Sequence changes in a nanobody modelled against a DUF507 protein

The target was a DUF507 domain-containing protein, or possibly one domain of it, from the Nitrospinae/Tectomicrobia group.

Target sequence: MRIQKELIDRIAKKTVRSLIENNFIIWDDRPEKLEAIIHEIITEDLMVEDRLNEEVKMLLESRTKDYERDMMDYGRVFQMVKSKLVRERGLIL

Starting nanobody: QVKLQESGGGLVQPGGSLRLSCASSVPLSSLLIIGWYRQAPGKQRELVAGIIVEVYIEYADSVKGRFTISRDDAKNTVFLQMNSLTTEDTAVYYCNALTVRRYGTEDYWGQGTQVTVSS

Predicted structure:
Amino acid sequence: MRIQKELIDRIAKKTVRSLIENNFIIWDDRPEKLEAIIHEIITEDLMVEDRLNEEVKMLLESRTKDYERDMMDYGRVFQMVKSKLVRERGLIL
Amino acid sequence: QVKLQESGGGLVQPGGSLRLSCASSVPLSSLLIIGWYRQAPGKQRELVAGIIVEVYIEYADSVKGRFTISRDDAKNTVFLQMNSLTTEDTAVYYCNALTVRRYGTEDYWGQGTQVTVSS
Repeated sequence: MRIQKELIDRIAKKTVRSLIENNFIIWDDRPEKLEAIIHEIITEDLMVEDRLNEEVKMLLESRTKDYERDMMDYGRVFQMVKSKLVRERGLIL
Repeated sequence: QVKLQESGGGLVQPGGSLRLSCASSVPLSSLLIIGWYRQAPGKQRELVAGIIVEVYIEYADSVKGRFTISRDDAKNTVFLQMNSLTTEDTAVYYCNALTVRRYGTEDYWGQGTQVTVSS
């Protein structure tokens, strides 16, 4: 994960405070429940790239031979596959 | 949906050559991977040759130096030139394309074309 869990917690807490203090939302429950929801949203958004990288890795491992992958060619092909998935799915990374 | 149509199979003597064609209903640039598999009777389907992201070409070890994959982007067609054929190359040859989906990928297959190498 690109950002440590502690930073995500701080962002979630700050976001909840800002939303409530500026009257953007009315939250009628413990603020920790909203913080957990926001924490999960941020975590899932950041994990999109990690999941994408794993998908590309698995796809290439299934479609190429281990002993024919060299460092330069593999890296270039990896980025081209990743870029195509990003474009076709409309992802923001 | 991607539709793939193979052609060019047939009967050929050992040492002969054949050229397979696979016409795609979509531009080849829209495909993540396009290539050829084959399946001999009683055997599992195996990769013969593939083009990944238009630039990286993979061949099965058993066909390297004898088979060449190529493409004509203007005709949305991929070719497999098969030279120095042996009886071990006898199989149904399938065109395969891989596309991107929102979640995962999807394979498309042609109906196959029979290649028979026999004296």

The largely helical site combined hydrophobic target residues (Leu59, Leu60, Val77, Met80, Val81, Leu85) with charged ones (Arg63, Glu68, Lys84, Glu88, Arg89). All structures were predicted, and every outcome reflects a computed assessment of the interface rather than a measurement. Each variant changed the binder and was compared with the working design, the best up to that point. Numbering is sequential along each chain and follows no antibody scheme.

(1) With p.Leu32Trp in CDR1 and p.Val100Phe in CDR3, the modelled interface deteriorated sharply, and the binder could not be placed reliably. Leu32 had lain against target Val81, Lys84 and Leu85, and Val100 against target Leu85, Glu88 and Arg89. Two large rings may have crowded this helix face.

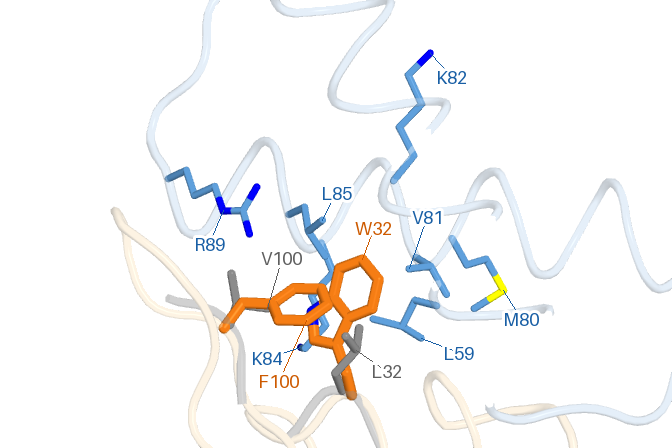
Changes p.Leu32Trp and p.Val100Phe laid onto the earlier pose near target Val81, Lys84 and Leu85, with old side chains gray, new ones orange and target residues blue. Here and below, any dashes link polar atoms that lie close in one sampled model; the text counts only contacts that most of the models share.

(2) The CDR2 changes p.Ile52Gln and p.Val53Met caused a large deterioration, leaving the pose uncertain. Ile52 had covered target Leu60, and Val53 target Met80 and Val81. A polar amide and a longer side chain plausibly fitted this hydrophobic patch poorly.

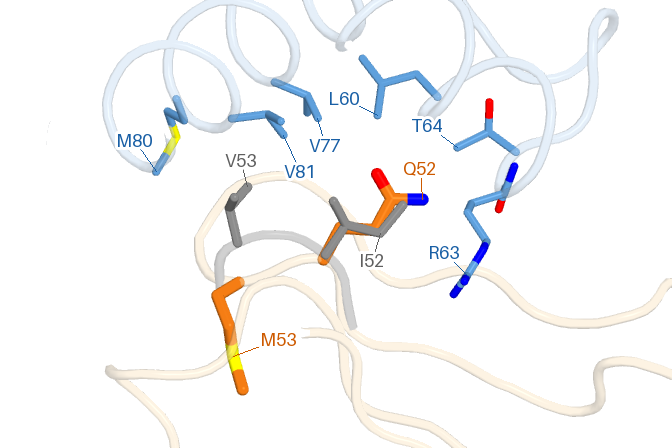
Changes p.Ile52Gln and p.Val53Met laid onto the earlier pose near target Leu60, Met80 and Val81.

(3) After p.Val55Arg in CDR2 and p.Thr105Asn in CDR3, the modelled interface deteriorated greatly and no dependable pose emerged. Val55 had rested on target Met80, while Thr105 only grazed target Glu55 and Leu59. Placing a charge at a hydrophobic contact seemed the likelier cause.

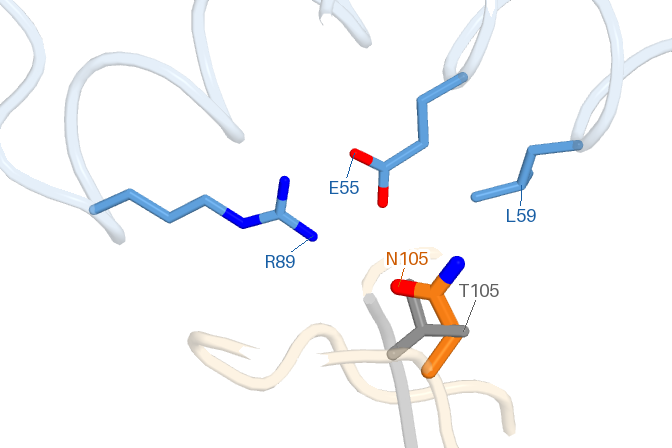
Change p.Thr105Asn with target Glu55, Leu59 and Arg89.

(4) Combining p.Val53Asp with p.Arg102Tyr in CDR3 made the modelled interface deteriorate severely, without a credible pose. Arg102 had hydrogen-bonded to target Arg89 through its backbone, which tyrosine could also supply. Aspartate, however, would be costly to bury where Val53 had met target Met80 and Val81.

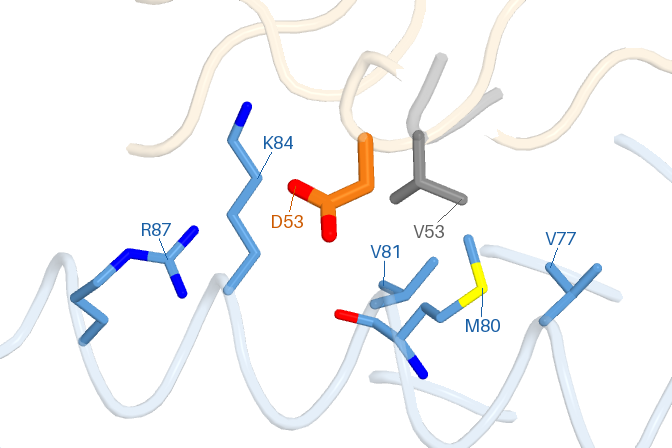
Change p.Val53Asp with target Val77, Met80 and Val81.

(5) With p.Glu58Leu in CDR2 and p.Arg101Lys and p.Arg102Leu in CDR3, the modelled interface improved, and this became the working design. Glu58 had formed a salt bridge with target Lys65 but sat near the like-charged target Glu68. Leu58 gave up that bridge, removed the apparent repulsion and lay against target Thr64 and Glu68. Both CDR3 positions kept their backbone bonds to target Arg89, and Leu102 added nonpolar contact with it. The gain came despite lost bonds from binder Tyr59 and Lys64.

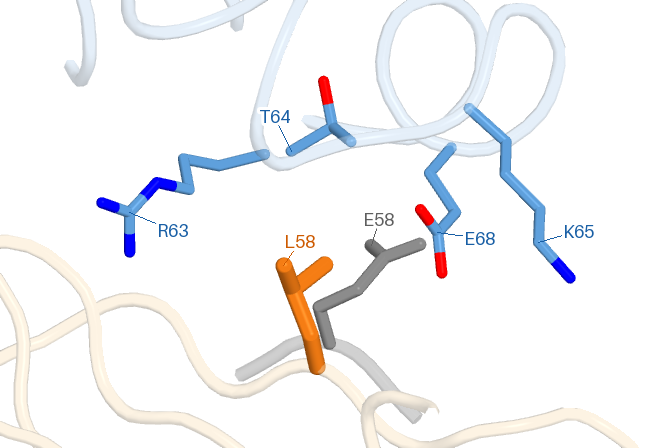
Change p.Glu58Leu with target Thr64, Lys65 and Glu68.

(6) The modelled interface deteriorated with p.Ser30Gly in CDR1, p.Tyr56Ser in CDR2 and p.Leu98Met in CDR3. Position 30 remained peripheral. Tyr56 had covered target Met72 and Val77, whereas serine hardly reached the surface. Met98 kept target Leu59 but lost Arg63. Thinner packing at either position could explain the decline.

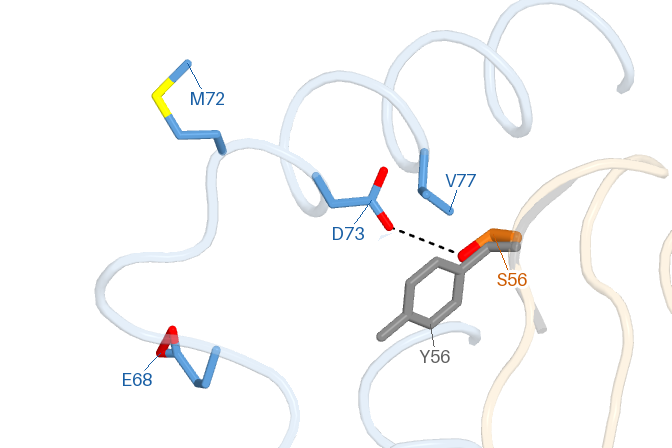
Change p.Tyr56Ser with target Met72, Asp73 and Val77.

(7) The pair p.Leu32Ile and p.Tyr56Phe improved the modelled interface and was carried forward. Position 32 moved from target Lys84 and Leu85 to Leu59 and Val81, while binder Val53 picked up target Lys84. Phe56 retained target Met72 but not Val77. Branched isoleucine and a ring lacking the hydroxyl may have suited these nonpolar neighbours, but their contributions were not separated.

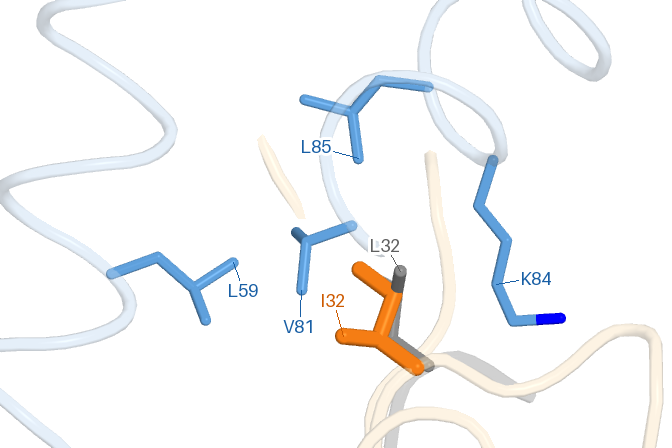
Change p.Leu32Ile with target Leu59, Val81, Lys84 and Leu85.

(8) Introducing p.Leu31Gly in CDR1 with p.Ile32Val and p.Thr105Leu led the modelled interface to deteriorate. Position 31 still only brushed target Lys84. The shorter Val32 exchanged target Leu59 for Lys84, and Leu105 took up Leu59. Binder Glu54 lost its salt bridge to target Lys84, and Phe56 left target Met72. These losses perhaps outweighed new contacts between binder Leu47 and target Tyr67.

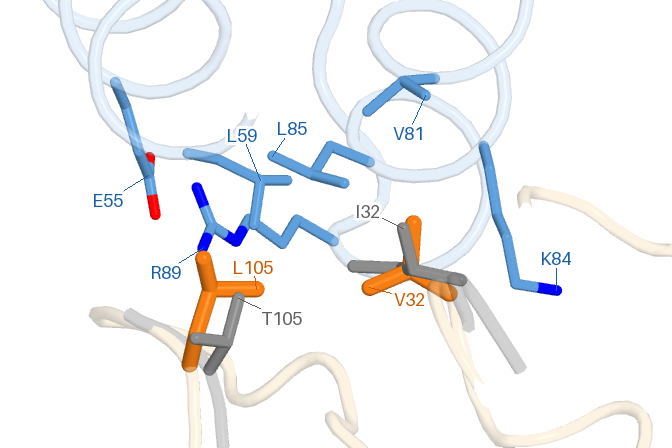
Changes p.Ile32Val and p.Thr105Leu with target Leu59, Val81 and Lys84.

(9) Changes p.Leu58His and p.Lys101Gln produced a marked deterioration. Gln101 preserved the backbone bond to target Arg89, but the more polar His58 lay on target Tyr67 instead of Glu68. Binder Ile32, Val53 and Phe56 lost target Leu59, Lys84 and Met72, respectively. New contacts formed elsewhere, suggesting a shift to a less favorable fit.

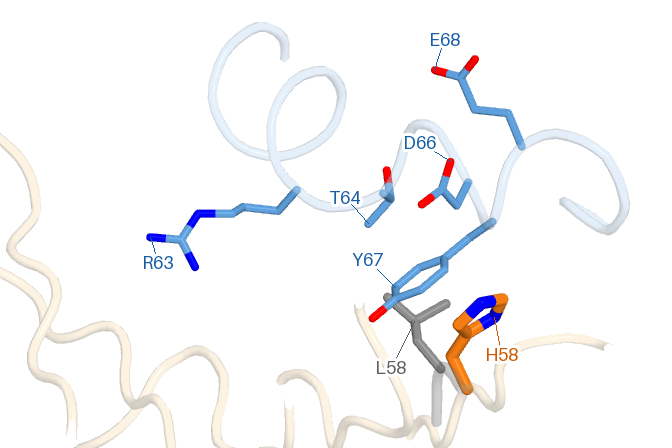
Change p.Leu58His with target Thr64, Tyr67 and Glu68.

(10) With p.Ile33Phe in CDR1 and p.Glu54Asp in CDR2, the modelled interface deteriorated. Phe33 stayed against target Arg63, but Asp54, one carbon shorter than glutamate, lost the salt bridge to target Lys84. Binder Ile32 and Leu98 also left target Leu59, and new hydrogen bonds to target Arg63 apparently did not compensate.

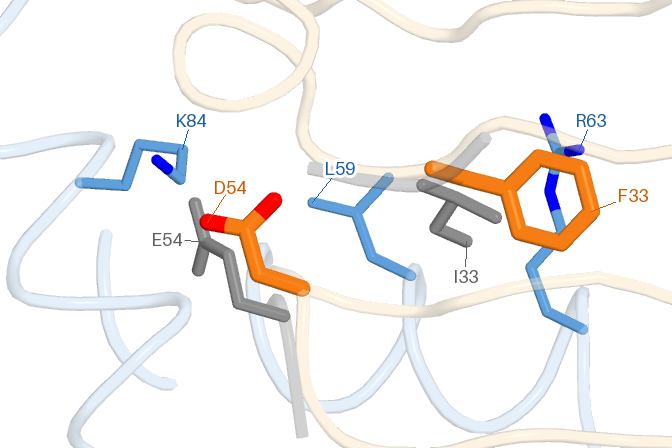
Changes p.Ile33Phe and p.Glu54Asp with target Leu59, Arg63 and Lys84.

(11) Deterioration followed p.Leu58Ile combined with p.Gly104Gln in CDR3. Ile58 still met target Glu68, Gln104 kept the backbone bond to target Arg89, and binder Lys64 gained a hydrogen bond to target Tyr67. The contacts did not explain this result.

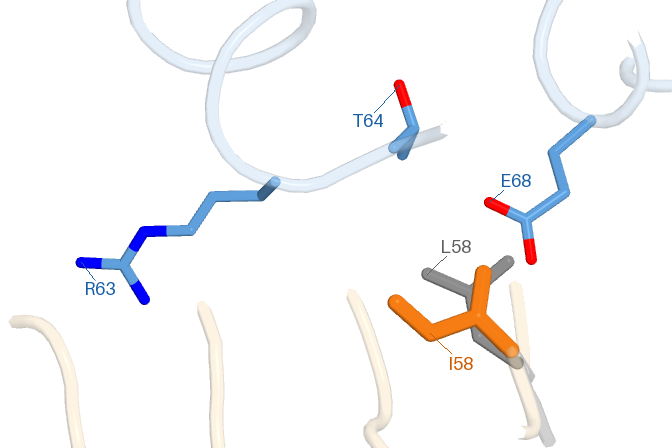
Change p.Leu58Ile with target Arg63, Thr64 and Glu68.

(12) With p.Val55Ala and p.Val100Pro, the modelled interface improved, giving a new working design. Ala55 still reached target Met80. Pro100 retained target Lys84, Leu85 and Glu88 while releasing Arg89, and binder Ile32 gained target Lys84. Proline may have stiffened CDR3 in a suitable shape, although neither change was tested alone.

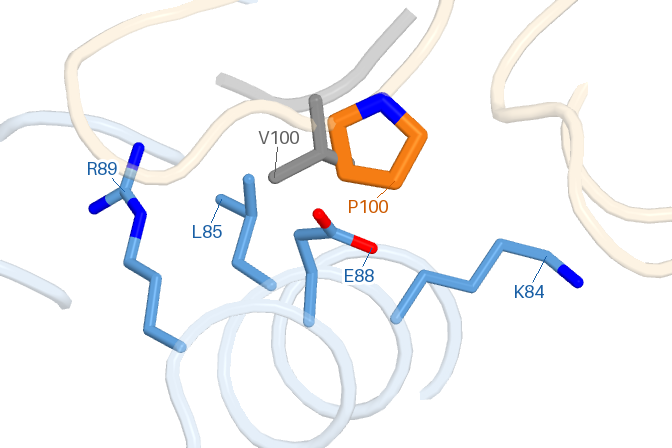
Change p.Val100Pro with target Lys84, Leu85, Glu88 and Arg89.

(13) The modelled interface deteriorated steeply with p.Phe56Ile and p.Leu98Phe, and the binder's placement became uncertain. Phe56 had lain across target Glu68 and Met72, and Leu98 against target Leu59 and Arg63. Removing one ring could have left a gap, and adding the other could have caused crowding.

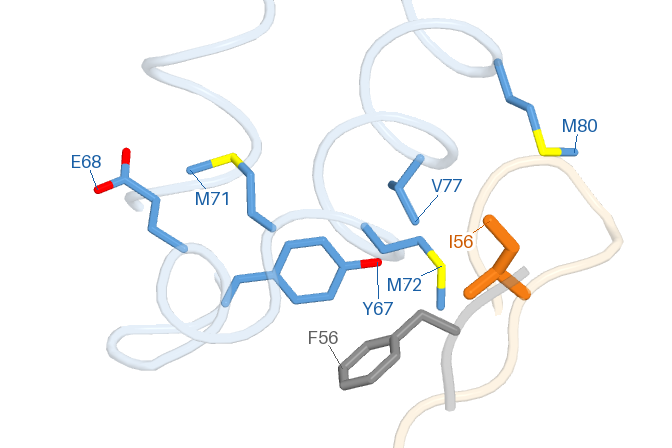
Change p.Phe56Ile with target Glu68, Met71 and Met72.

(14) Together, p.Phe56Leu, p.Leu98Phe and p.Gly104Arg brought a large deterioration, with no trustworthy pose. The same two packing positions were altered, and a positive charge replaced the glycine whose backbone had bonded to target Arg89. The recurrence cast suspicion on Phe98 without isolating it.

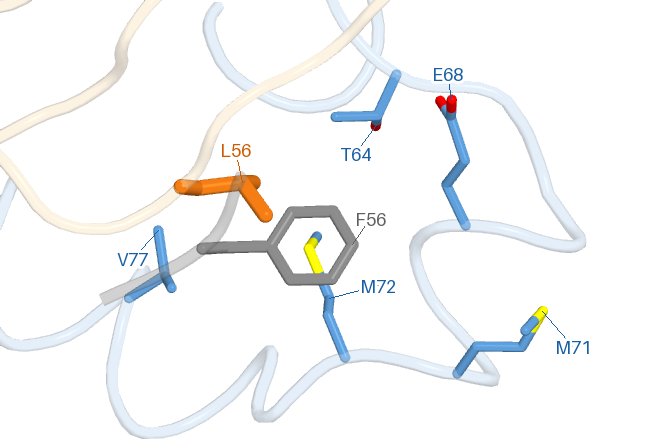
Change p.Phe56Leu with target Glu68, Met71 and Met72.

(15) With p.Ile52Leu and p.Leu58Lys, the modelled interface deteriorated substantially. Position 52 moved from target Leu60 to Tyr67 and Val77, and position 58 from target Thr64 and Glu68 to Asp66 and Tyr67. Lysine formed no salt bridge despite the nearby acids. Binder Ile32 and Phe56 also lost contacts, consistent with a displaced binder.

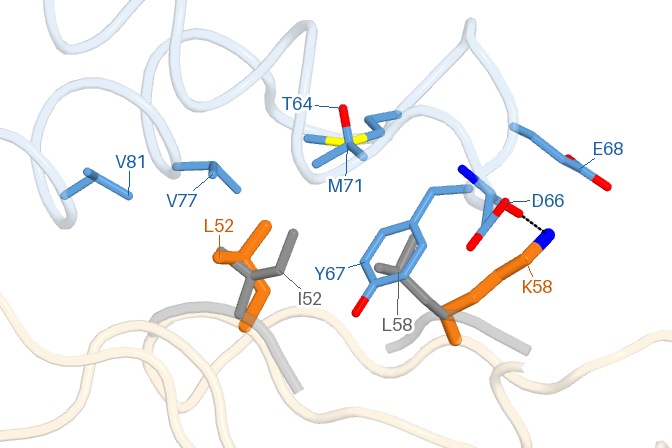
Changes p.Ile52Leu and p.Leu58Lys with target Asp66, Tyr67, Glu68 and Val77.

(16) The reversions p.Ile32Leu and p.Leu102Arg left the modelled interface essentially unchanged and were not retained. Leu32 kept target Val81 and Lys84 but lost Leu59. Arg102 traded packing against target Arg89 for a hydrogen bond to its backbone. Both positions seemed to tolerate either residue, unless opposing effects cancelled.

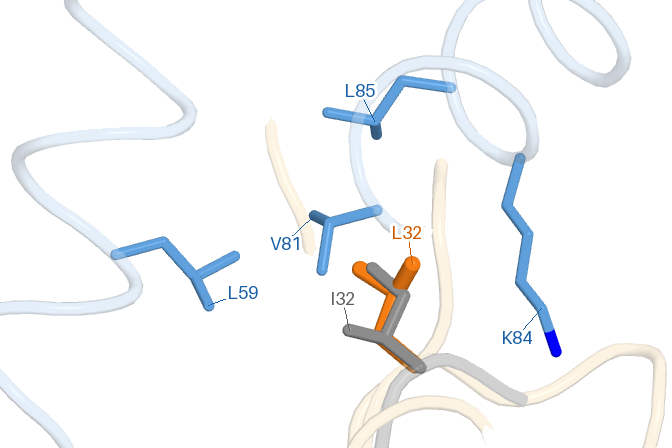
Change p.Ile32Leu with target Leu59, Val81 and Lys84.

(17) Pairing p.Ala55Leu with p.Phe56Pro made the modelled interface deteriorate sharply. Leu55 lay on target Arg76 instead of Met80, and Pro56 kept no consistent contact in place of target Glu68 and Met72. The salt bridge from binder Glu54 to target Lys84 also disappeared. Proline may have distorted CDR2 besides removing the aromatic surface.

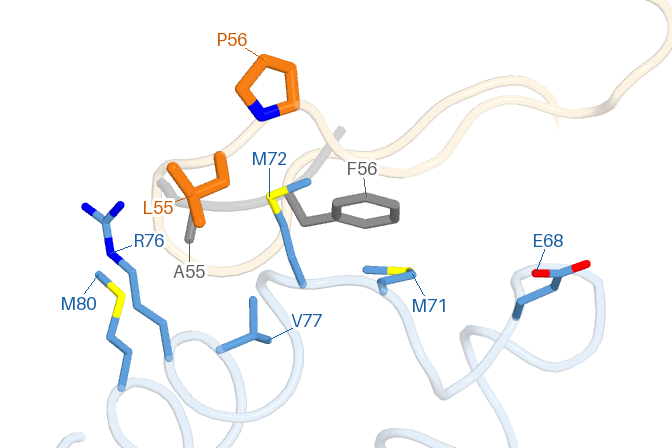
Changes p.Ala55Leu and p.Phe56Pro with target Glu68, Met72, Arg76 and Met80.

(18) With p.Phe56Leu and p.Tyr103Ser in CDR3, the modelled interface deteriorated. Leu56 left target Glu68 and Met72 and merely skimmed Thr64 and Val77. Position 103 had little contact before or after, so the missing Phe56 ring was the likelier cause. A pose survived, suggesting that Leu56 alone did not account for variant 14.

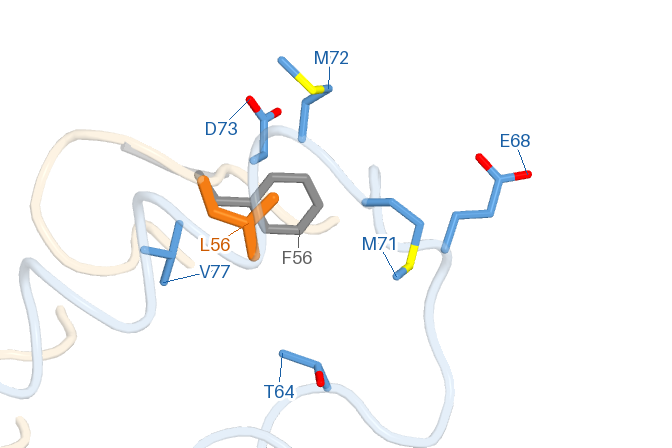
Change p.Phe56Leu with target Thr64, Glu68, Met72 and Val77.

(19) Changes p.Ala55Ile and p.Leu102Arg made no appreciable difference to the modelled interface and were not kept. Ile55 added target Arg76 and Val77 to the Met80 contact, while Arg102 retained only its backbone bond to target Arg89. Broader contact at position 55 thus brought no evident benefit.

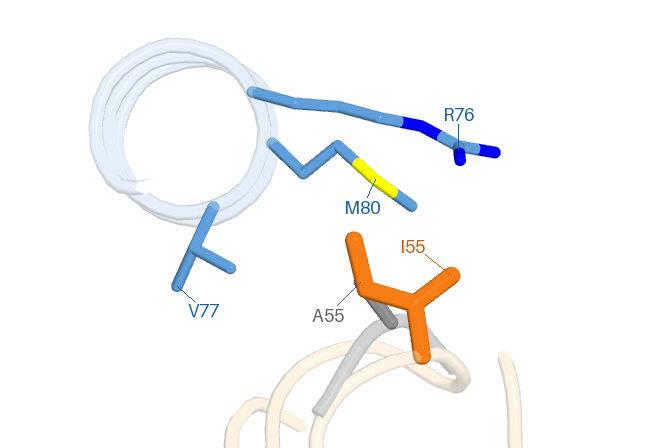
Change p.Ala55Ile with target Arg76, Val77 and Met80.

Variant 12 was the best overall, with a confidently predicted interface that had improved greatly over the start. It carried p.Leu32Ile, p.Val55Ala, p.Tyr56Phe, p.Glu58Leu, p.Val100Pro, p.Arg101Lys and p.Arg102Leu.

Final nanobody: QVKLQESGGGLVQPGGSLRLSCASSVPLSSLIIIGWYRQAPGKQRELVAGIIVEAFILYADSVKGRFTISRDDAKNTVFLQMNSLTTEDTAVYYCNALTPKLYGTEDYWGQGTQVTVSS

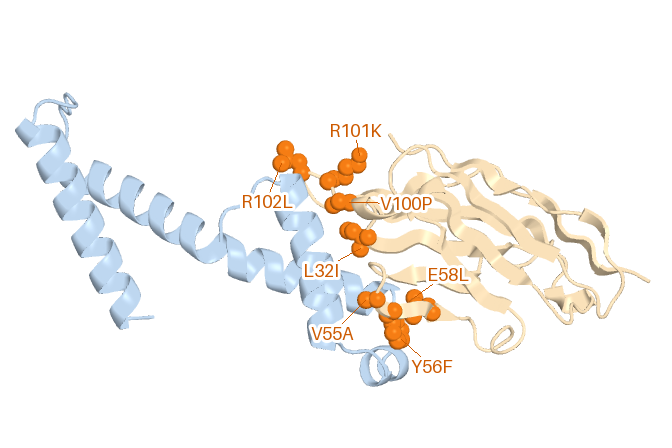
The final complex, with the target pale blue, the binder pale orange and side chains differing from the start as orange spheres.

Although changes were always tested in combination, the predictions favored aliphatic binder residues over the target's hydrophobic patch: isoleucine or leucine at 32 against Val81, Ile52 against Leu60, Val53 and a compact nonpolar residue at 55 against Met80, and Leu98 against Leu59 and Arg63. They also favored binder Phe56 over target Met72, Leu58 beside target Thr64 and Glu68, and Pro100 against target Leu85.

The preferred model had salt bridges from binder Glu54 to target Lys84 and from binder Asp107 to target Arg63. Binder positions 101, 102 and 104 held target Arg89 through their backbones, with leucine or arginine acceptable at 102. On the binder, the predictions disfavored combinations that put large rings at 32, 98 or 100, placed polar or charged residues at 52, 53, 55 or 58, shortened Glu54, or removed the aromatic ring at 56.